The target was the bacterial thiamine biosynthesis protein ThiS: MVSVTFTAHLQRHVDCPRHVLQAATLAEALEQVFKTSPRARGYLLDDQGALRAHVAVFIDGQRARDRQHLSDALRPDADVHVLQALTGG

The starting binder was a nanobody of 124 residues: QVQLQESGGGLVQAGGSLRLSCTTSGFTGLYDEDSWFRQAPGEEREFVGAINNIDGSTDYADSVKGRFTISRDNAKNTFYLQMNSLKTEDTAVYYCAKEVVVLTGSKLELYNYWGQGTQVTVSS

The site on ThiS comprised a short helix carrying Ala8, Arg12 and His13, a strand surface bearing Phe58, His81 and Leu83, and loops around Thr7, Gly61 and Leu86. Numbering runs sequentially along each chain and follows no antibody scheme.

At the outset, the nanobody's Glu33 (CDR1) and Asp59 (CDR2) formed salt bridges with target Arg12, while Leu30 (CDR1), Val101 and Leu108 (both CDR3) lay across the strands. Each mutant was made from, and compared with, the best design so far, called the parent. All structures and outcomes here were computed predictions, and none was tested by experiment.

The first mutant combined Leu30Ser and Tyr31Asn in CDR1. Here the pair kept predicted binding steady, and the parent was retained. Leu30 had rested on target Phe58 and Tyr31 on target Thr7. The smaller, polar replacements lay toward target Leu86, which Ser30 grazed and Asn31 met more fully. Binder Glu33 and Asn52 gained contact with target His9, perhaps offsetting the losses.

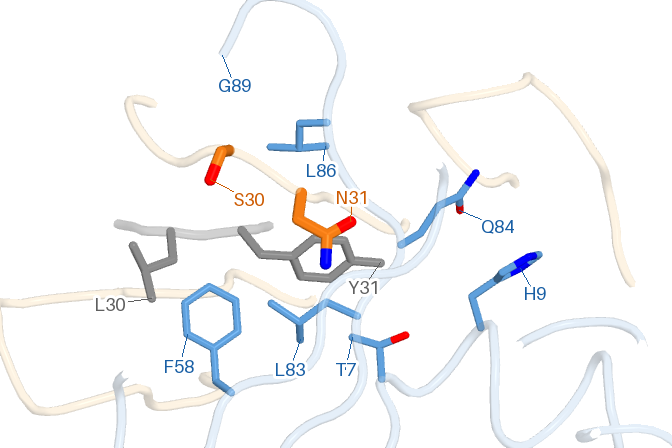
Leu30Ser and Tyr31Asn, with old side chains in gray, new ones in orange, and target residues including Thr7, His9, Phe58 and Leu86 in blue. In every panel, a dashed line is a polar contact in that particular model; the text goes by what most predictions agree on, which may be fewer bonds.

With Leu103Asn and Leu110Gln in CDR3, predicted affinity increased, and this mutant became the parent. Asn103 stayed against target Gly61 and added a hydrogen bond to its backbone, something a leucine side chain cannot do. Gln110 only brushed target Thr7, where the leucine had sat snugly. Binder Lys107 also reached target Asp79, and the backbone of binder Leu108 hydrogen-bonded to that residue. Neither substitution could be credited alone.

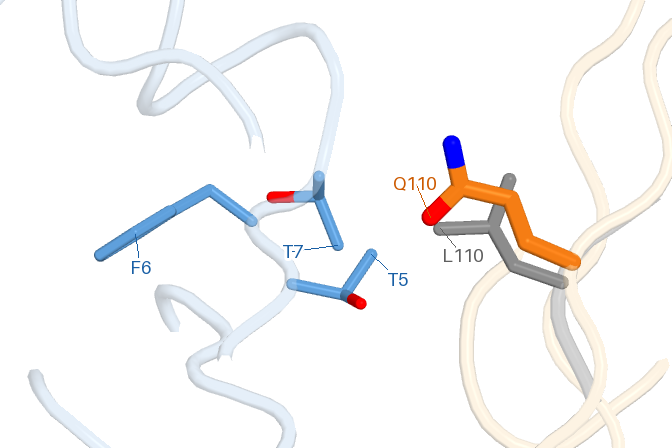
Leu110Gln beside target Thr5, Phe6 and Thr7.

In terms of modelled binding, Ile54Tyr in CDR2 made the nanobody superior to the parent, and it was carried forward. In that parent, Ile54 had no stable contact with ThiS. The tyrosine reached target Leu86, plausibly because its ring extends farther and offers a broad face to an aliphatic side chain. Meanwhile binder Asp55 left Leu86, and binder Asp59 settled against target His13.

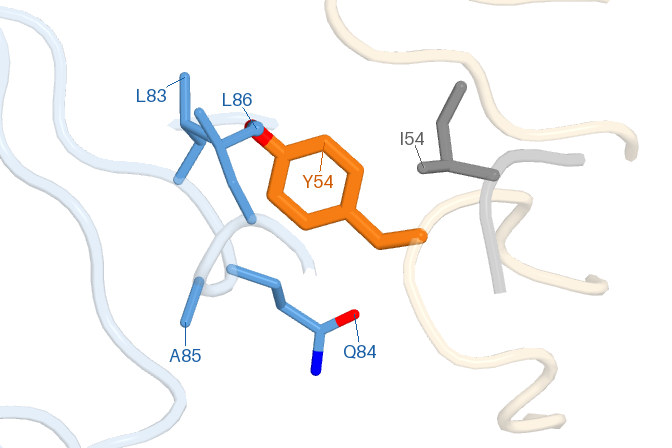
Ile54Tyr with target Leu83, Gln84, Ala85 and Leu86.

The next substitution, Leu30Lys, lowered predicted binding and was dropped. The leucine had covered target Phe58, whereas the lysine brought a positive charge close to target Arg63. Lost hydrophobic contact and repulsion between like charges probably both contributed. Binder Tyr31 shifted from target Thr7 to Phe58 and hydrogen-bonded to Arg63, apparently without making up the difference.

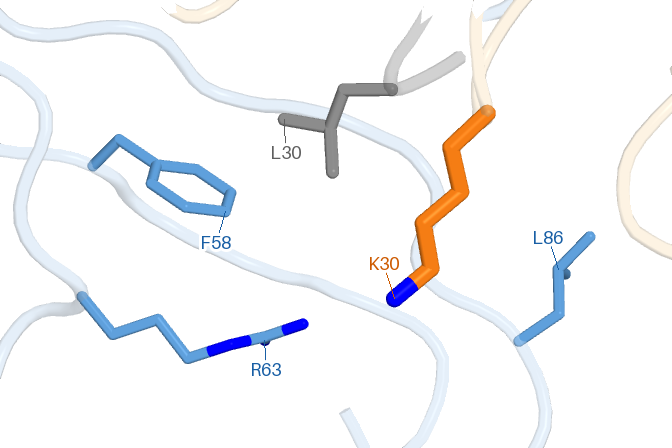
Leu30Lys with target Phe58, Arg63 and Leu86.

When Tyr31Phe and Tyr54Phe were made together, expected affinity decreased, so both tyrosines stayed. Each substitution removed only a hydroxyl group. Phe31 still lay against target Thr7 but lost target Leu83, and Phe54 kept the contact with target Leu86. At least one hydroxyl may have helped to position its ring, though the double mutant could not show which.

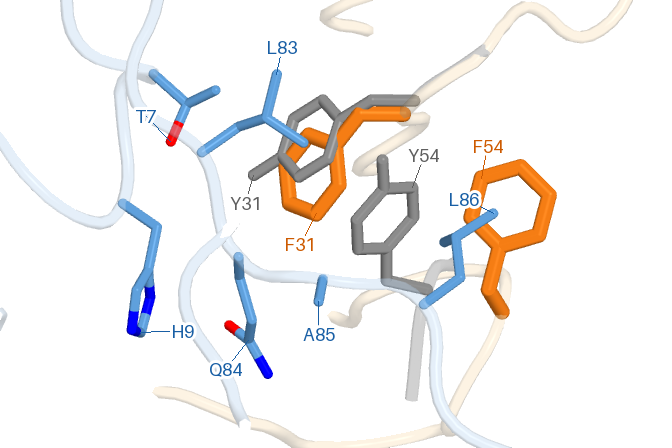
Tyr31Phe and Tyr54Phe among target residues including Thr7, Leu83 and Leu86.

As a predicted binder, the Leu108Ala mutant was far inferior to the parent. Leu108 had nestled among target Phe58, His81 and Leu83, with its backbone hydrogen-bonded to target Asp79. Alanine kept only the His81 contact. A methyl group was presumably too small to cover this largely nonpolar patch, and the loss of the backbone bond suggested that the leucine also helped to seat CDR3.

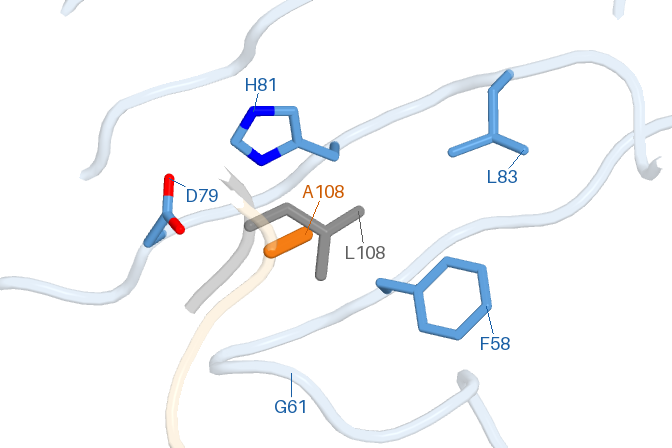
Leu108Ala facing target Phe58, Asp79, His81 and Leu83.

Glu33Trp was then paired with Leu108Val. Here predicted binding fell sharply, and neither was kept. Tryptophan could not reproduce the salt bridge from Glu33 to target Arg12, and valine shortened the side chain facing target Phe58, His81 and Leu83. The mutant could not be placed reliably on ThiS, so its contacts were unknown, as was each substitution's share of the loss.

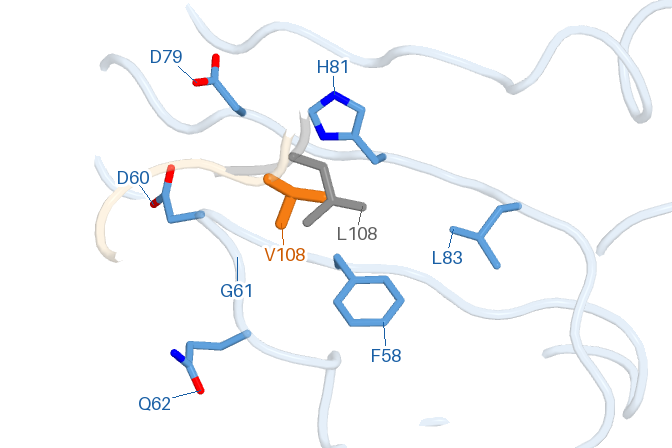
Leu108Val with target residues including Phe58, Asp79, His81 and Leu83.

With Asn52Asp in CDR2, computed affinity stayed about where it was, and the parent was unchanged. Asn52 had only skimmed target Gln84, and the aspartate found no lasting partner. Binder Asp59 lost its contact with target His13 at little apparent cost. Position 52 seemed peripheral enough to accept a negative charge.

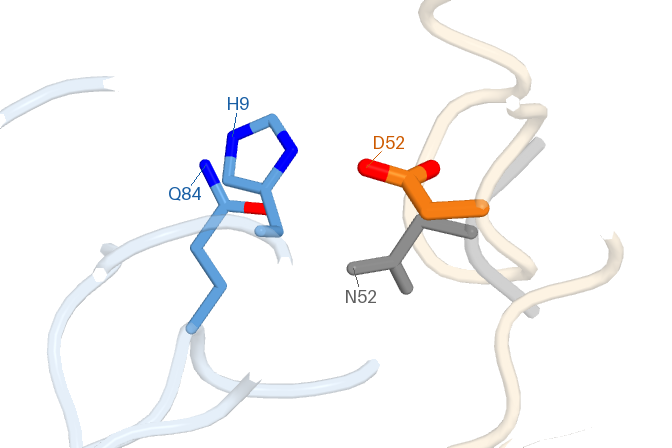
Asn52Asp near target His9 and Gln84.

For binding to ThiS, Asn53Gly was predicted to make the nanobody superior to the parent, and it was adopted. Neither residue made a steady contact with the target, so direct interactions did not explain the gain. Glycine permits backbone angles that are difficult for other residues and may have relaxed CDR2. Over in CDR3, Gln110 acquired a hydrogen bond to the backbone of target Phe6.

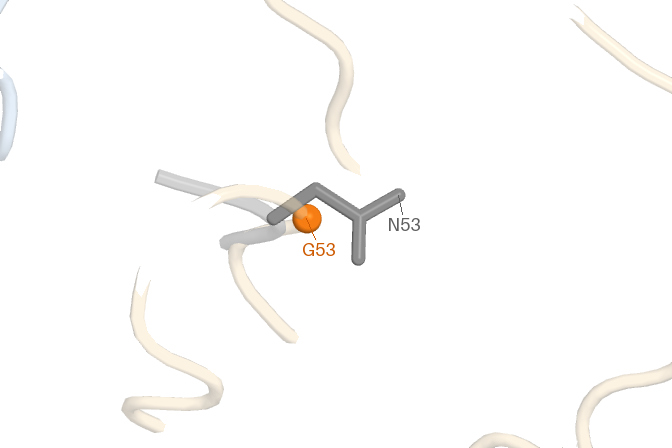
Asn53Gly, with no target residue near enough to be drawn.

In this new parent, Gln110Arg greatly lowered predicted binding and was discarded. The glutamine's hydrogen bond to the backbone of target Phe6 disappeared, and the longer, charged arginine made only glancing contact with target Phe6, Thr7, Ala8 and Gln11. Binder Leu108 gained a backbone hydrogen bond to target His81, but a neutral amide still appeared to fit position 110 much better.

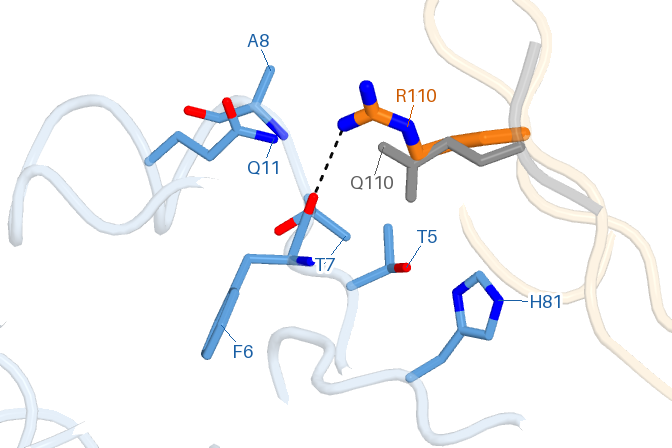
Gln110Arg beside target Phe6, Thr7, Ala8 and Gln11.

When Leu108Val was made alone, expected affinity decreased steeply, and leucine was retained. Valine still touched target Phe58 and His81, but its backbone hydrogen bond went to His81 instead of target Asp79. Binder Lys107 also left Asp79, and the backbone of binder Gly105 bonded to target Gln62. The shorter, beta-branched residue seemed to reseat the loop, so hydrophobicity alone was apparently not enough.

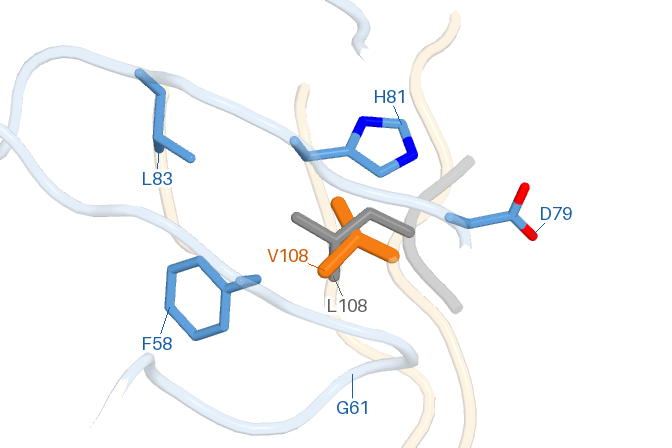
Leu108Val against target Phe58, Gly61, Asp79, His81 and Leu83.

In terms of modelled binding, Ser106Gly in CDR3 left the nanobody far inferior to the parent. The serine had lightly touched target Asp60 and Gly61, and the glycine formed a main-chain hydrogen bond with the backbone of Gly61. However, binder Asn103, Leu30 and Tyr31 lost their close fit against target Gly61, Leu86 and Leu83, respectively. The new bond may have come at the price of a shift across the interface.

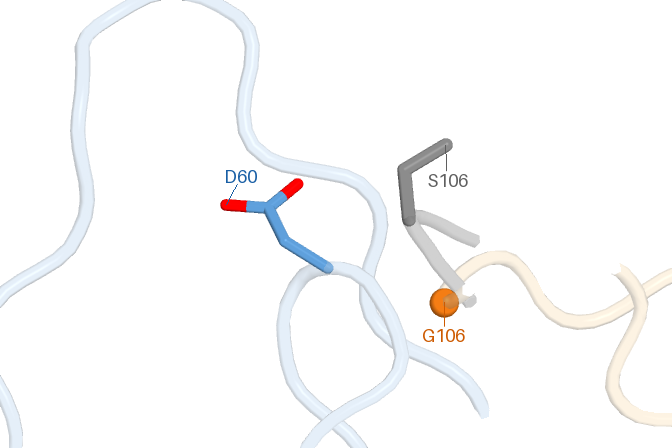
Ser106Gly next to target Asp60.

Another mutant joined Leu108Arg to Gln110Tyr. Here predicted binding dropped a long way, and the parent stood. No dependable bound arrangement emerged, so only the old contacts offered clues. A charged side chain had replaced the leucine on target Phe58 and His81, and a bulky ring had replaced the amide bonded to target Phe6. Either could have been disruptive.

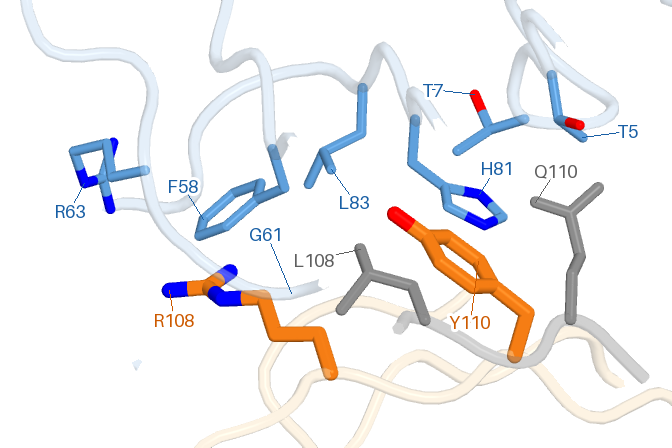
Leu108Arg and Gln110Tyr with target residues including Thr7, Phe58, Arg63 and His81.

In the case of Ser106Asn, predicted affinity stayed put, and serine remained in the parent. Like serine, asparagine made only marginal contact with target Asp60 and Gly61. Taken with the glycine mutant, this suggested that position 106 mattered more for loop shape than for contact, accepting either small polar side chain but not the added freedom of having none.

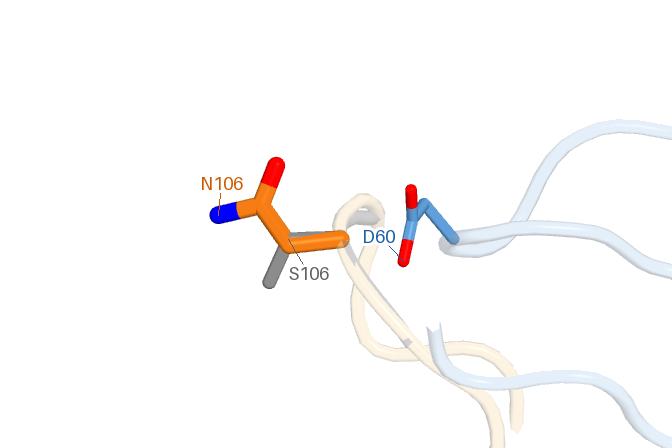
Ser106Asn next to target Asp60.

The reversion Tyr54Ile left the nanobody on par with the parent in predicted binding, and tyrosine was kept. By now Tyr54 lay along target Ala85, Leu86 and Thr87 and hydrogen-bonded to Thr87, whereas isoleucine merely grazed Ala85 and Leu86. The contacts did not explain why this cost so little. Tyrosine's earlier advantage arose before Asn53Gly and may have depended on the neighboring sequence.

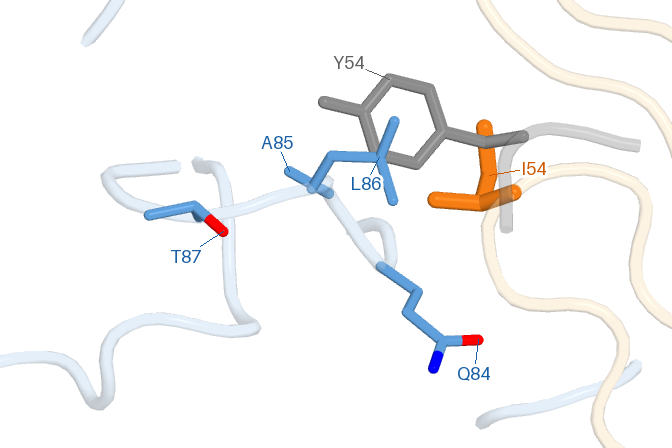
Tyr54Ile along target Gln84, Ala85, Leu86 and Thr87.

At the adjacent position, Asp55Trp strongly lowered computed binding and was set aside. The aspartate had scarcely reached target Ala85. Tryptophan spread over target Gln84, Ala85 and Leu86 and hydrogen-bonded to the Ala85 backbone. Yet binder Leu30, Val101 and Asn103 no longer rested on target Leu86, Leu83 and Gly61, respectively. The large ring probably won its contacts by displacing other loops.

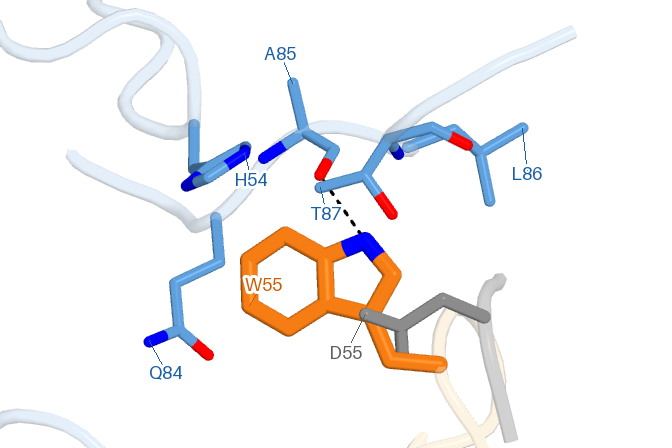
Asp55Trp with target residues including Gln84, Ala85 and Leu86.

With Leu108His, expected affinity decreased greatly, and the parent was kept. Histidine met target Phe58, Gly61 and His81, but the backbone hydrogen bond to target Asp79 was lost, as it had been with alanine and valine. Binder Val101 and Asn103 also loosened from target Leu83 and Gly61. A flat, polar ring presumably could not stand in for leucine's shape.

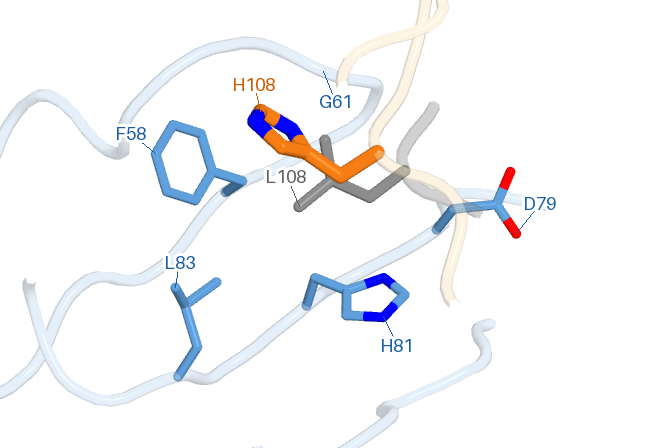
Leu108His facing target Phe58, Gly61, Asp79 and His81.

In terms of predicted binding, Tyr54Leu with Gly105Arg made the nanobody inferior to the parent, and neither was adopted. Leu54 touched target Gln84 and Leu86 but lacked the hydrogen bond to target Thr87. Arg105, much like the glycine, only skirted target Asp60 and Gly61 and formed no salt bridge. Binder Leu30 and Val101 lost contact with target Leu86 and Leu83. The effects of the two substitutions could not be separated.

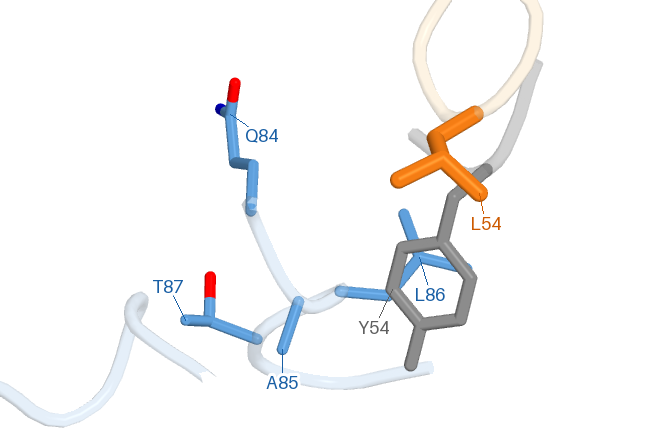
Tyr54Leu along target Gln84, Ala85, Leu86 and Thr87.

The best design overall thus carried Asn53Gly, Ile54Tyr, Leu103Asn and Leu110Gln. It was predicted to bind far better than the starting nanobody, and its interface was modelled with confidence.

Its sequence was: QVQLQESGGGLVQAGGSLRLSCTTSGFTGLYDEDSWFRQAPGEEREFVGAINGYDGSTDYADSVKGRFTISRDNAKNTFYLQMNSLKTEDTAVYYCAKEVVVNTGSKLEQYNYWGQGTQVTVSS

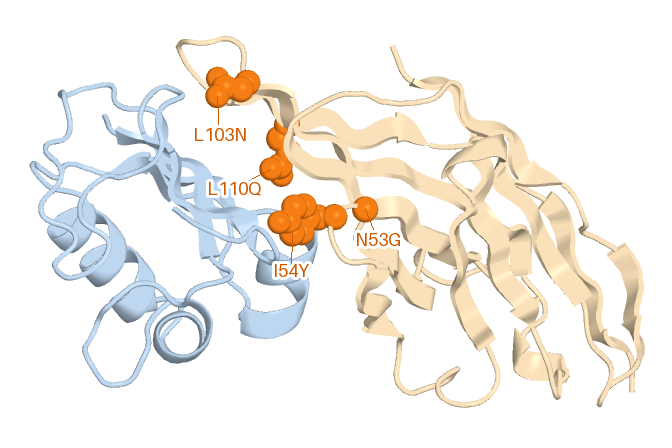
The whole final complex, with ThiS in pale blue, the nanobody in pale orange and the side chains that differ from the start as orange spheres.

Taken together, the predictions favored a nonpolar center with polar contacts around it. The clearest preference was for leucine at binder position 108, lying on target Phe58 and His81 with its backbone bonded to target Asp79. Binder Leu30, Tyr31 and Val101 extended the cover over target Phe58, Leu83 and Leu86, although an early mutant had tolerated small polar residues at 30 and 31 together. At the target helix, binder Glu33 and Asp59 paired with Arg12, framework Phe47 lay against that arginine, and binder Glu99 bonded to the Ala8 backbone. None of these helix contacts was probed alone.

Around the edges, the predictions favored neutral amides at binder positions 103 and 110, introduced together and bonded to the target backbone at Gly61 and Phe6. They also favored glycine at binder position 53 and serine or asparagine at 106. Tyrosine suited position 54, though isoleucine did about as well once Gly53 was present. They argued against smaller or more polar residues at 108, positive charge at 30 or 110, glycine at 106, tryptophan at 55, and removing the hydroxyls of Tyr31 and Tyr54 together. Even a new hydrogen bond did not improve predicted binding when established contacts elsewhere were given up across the interface.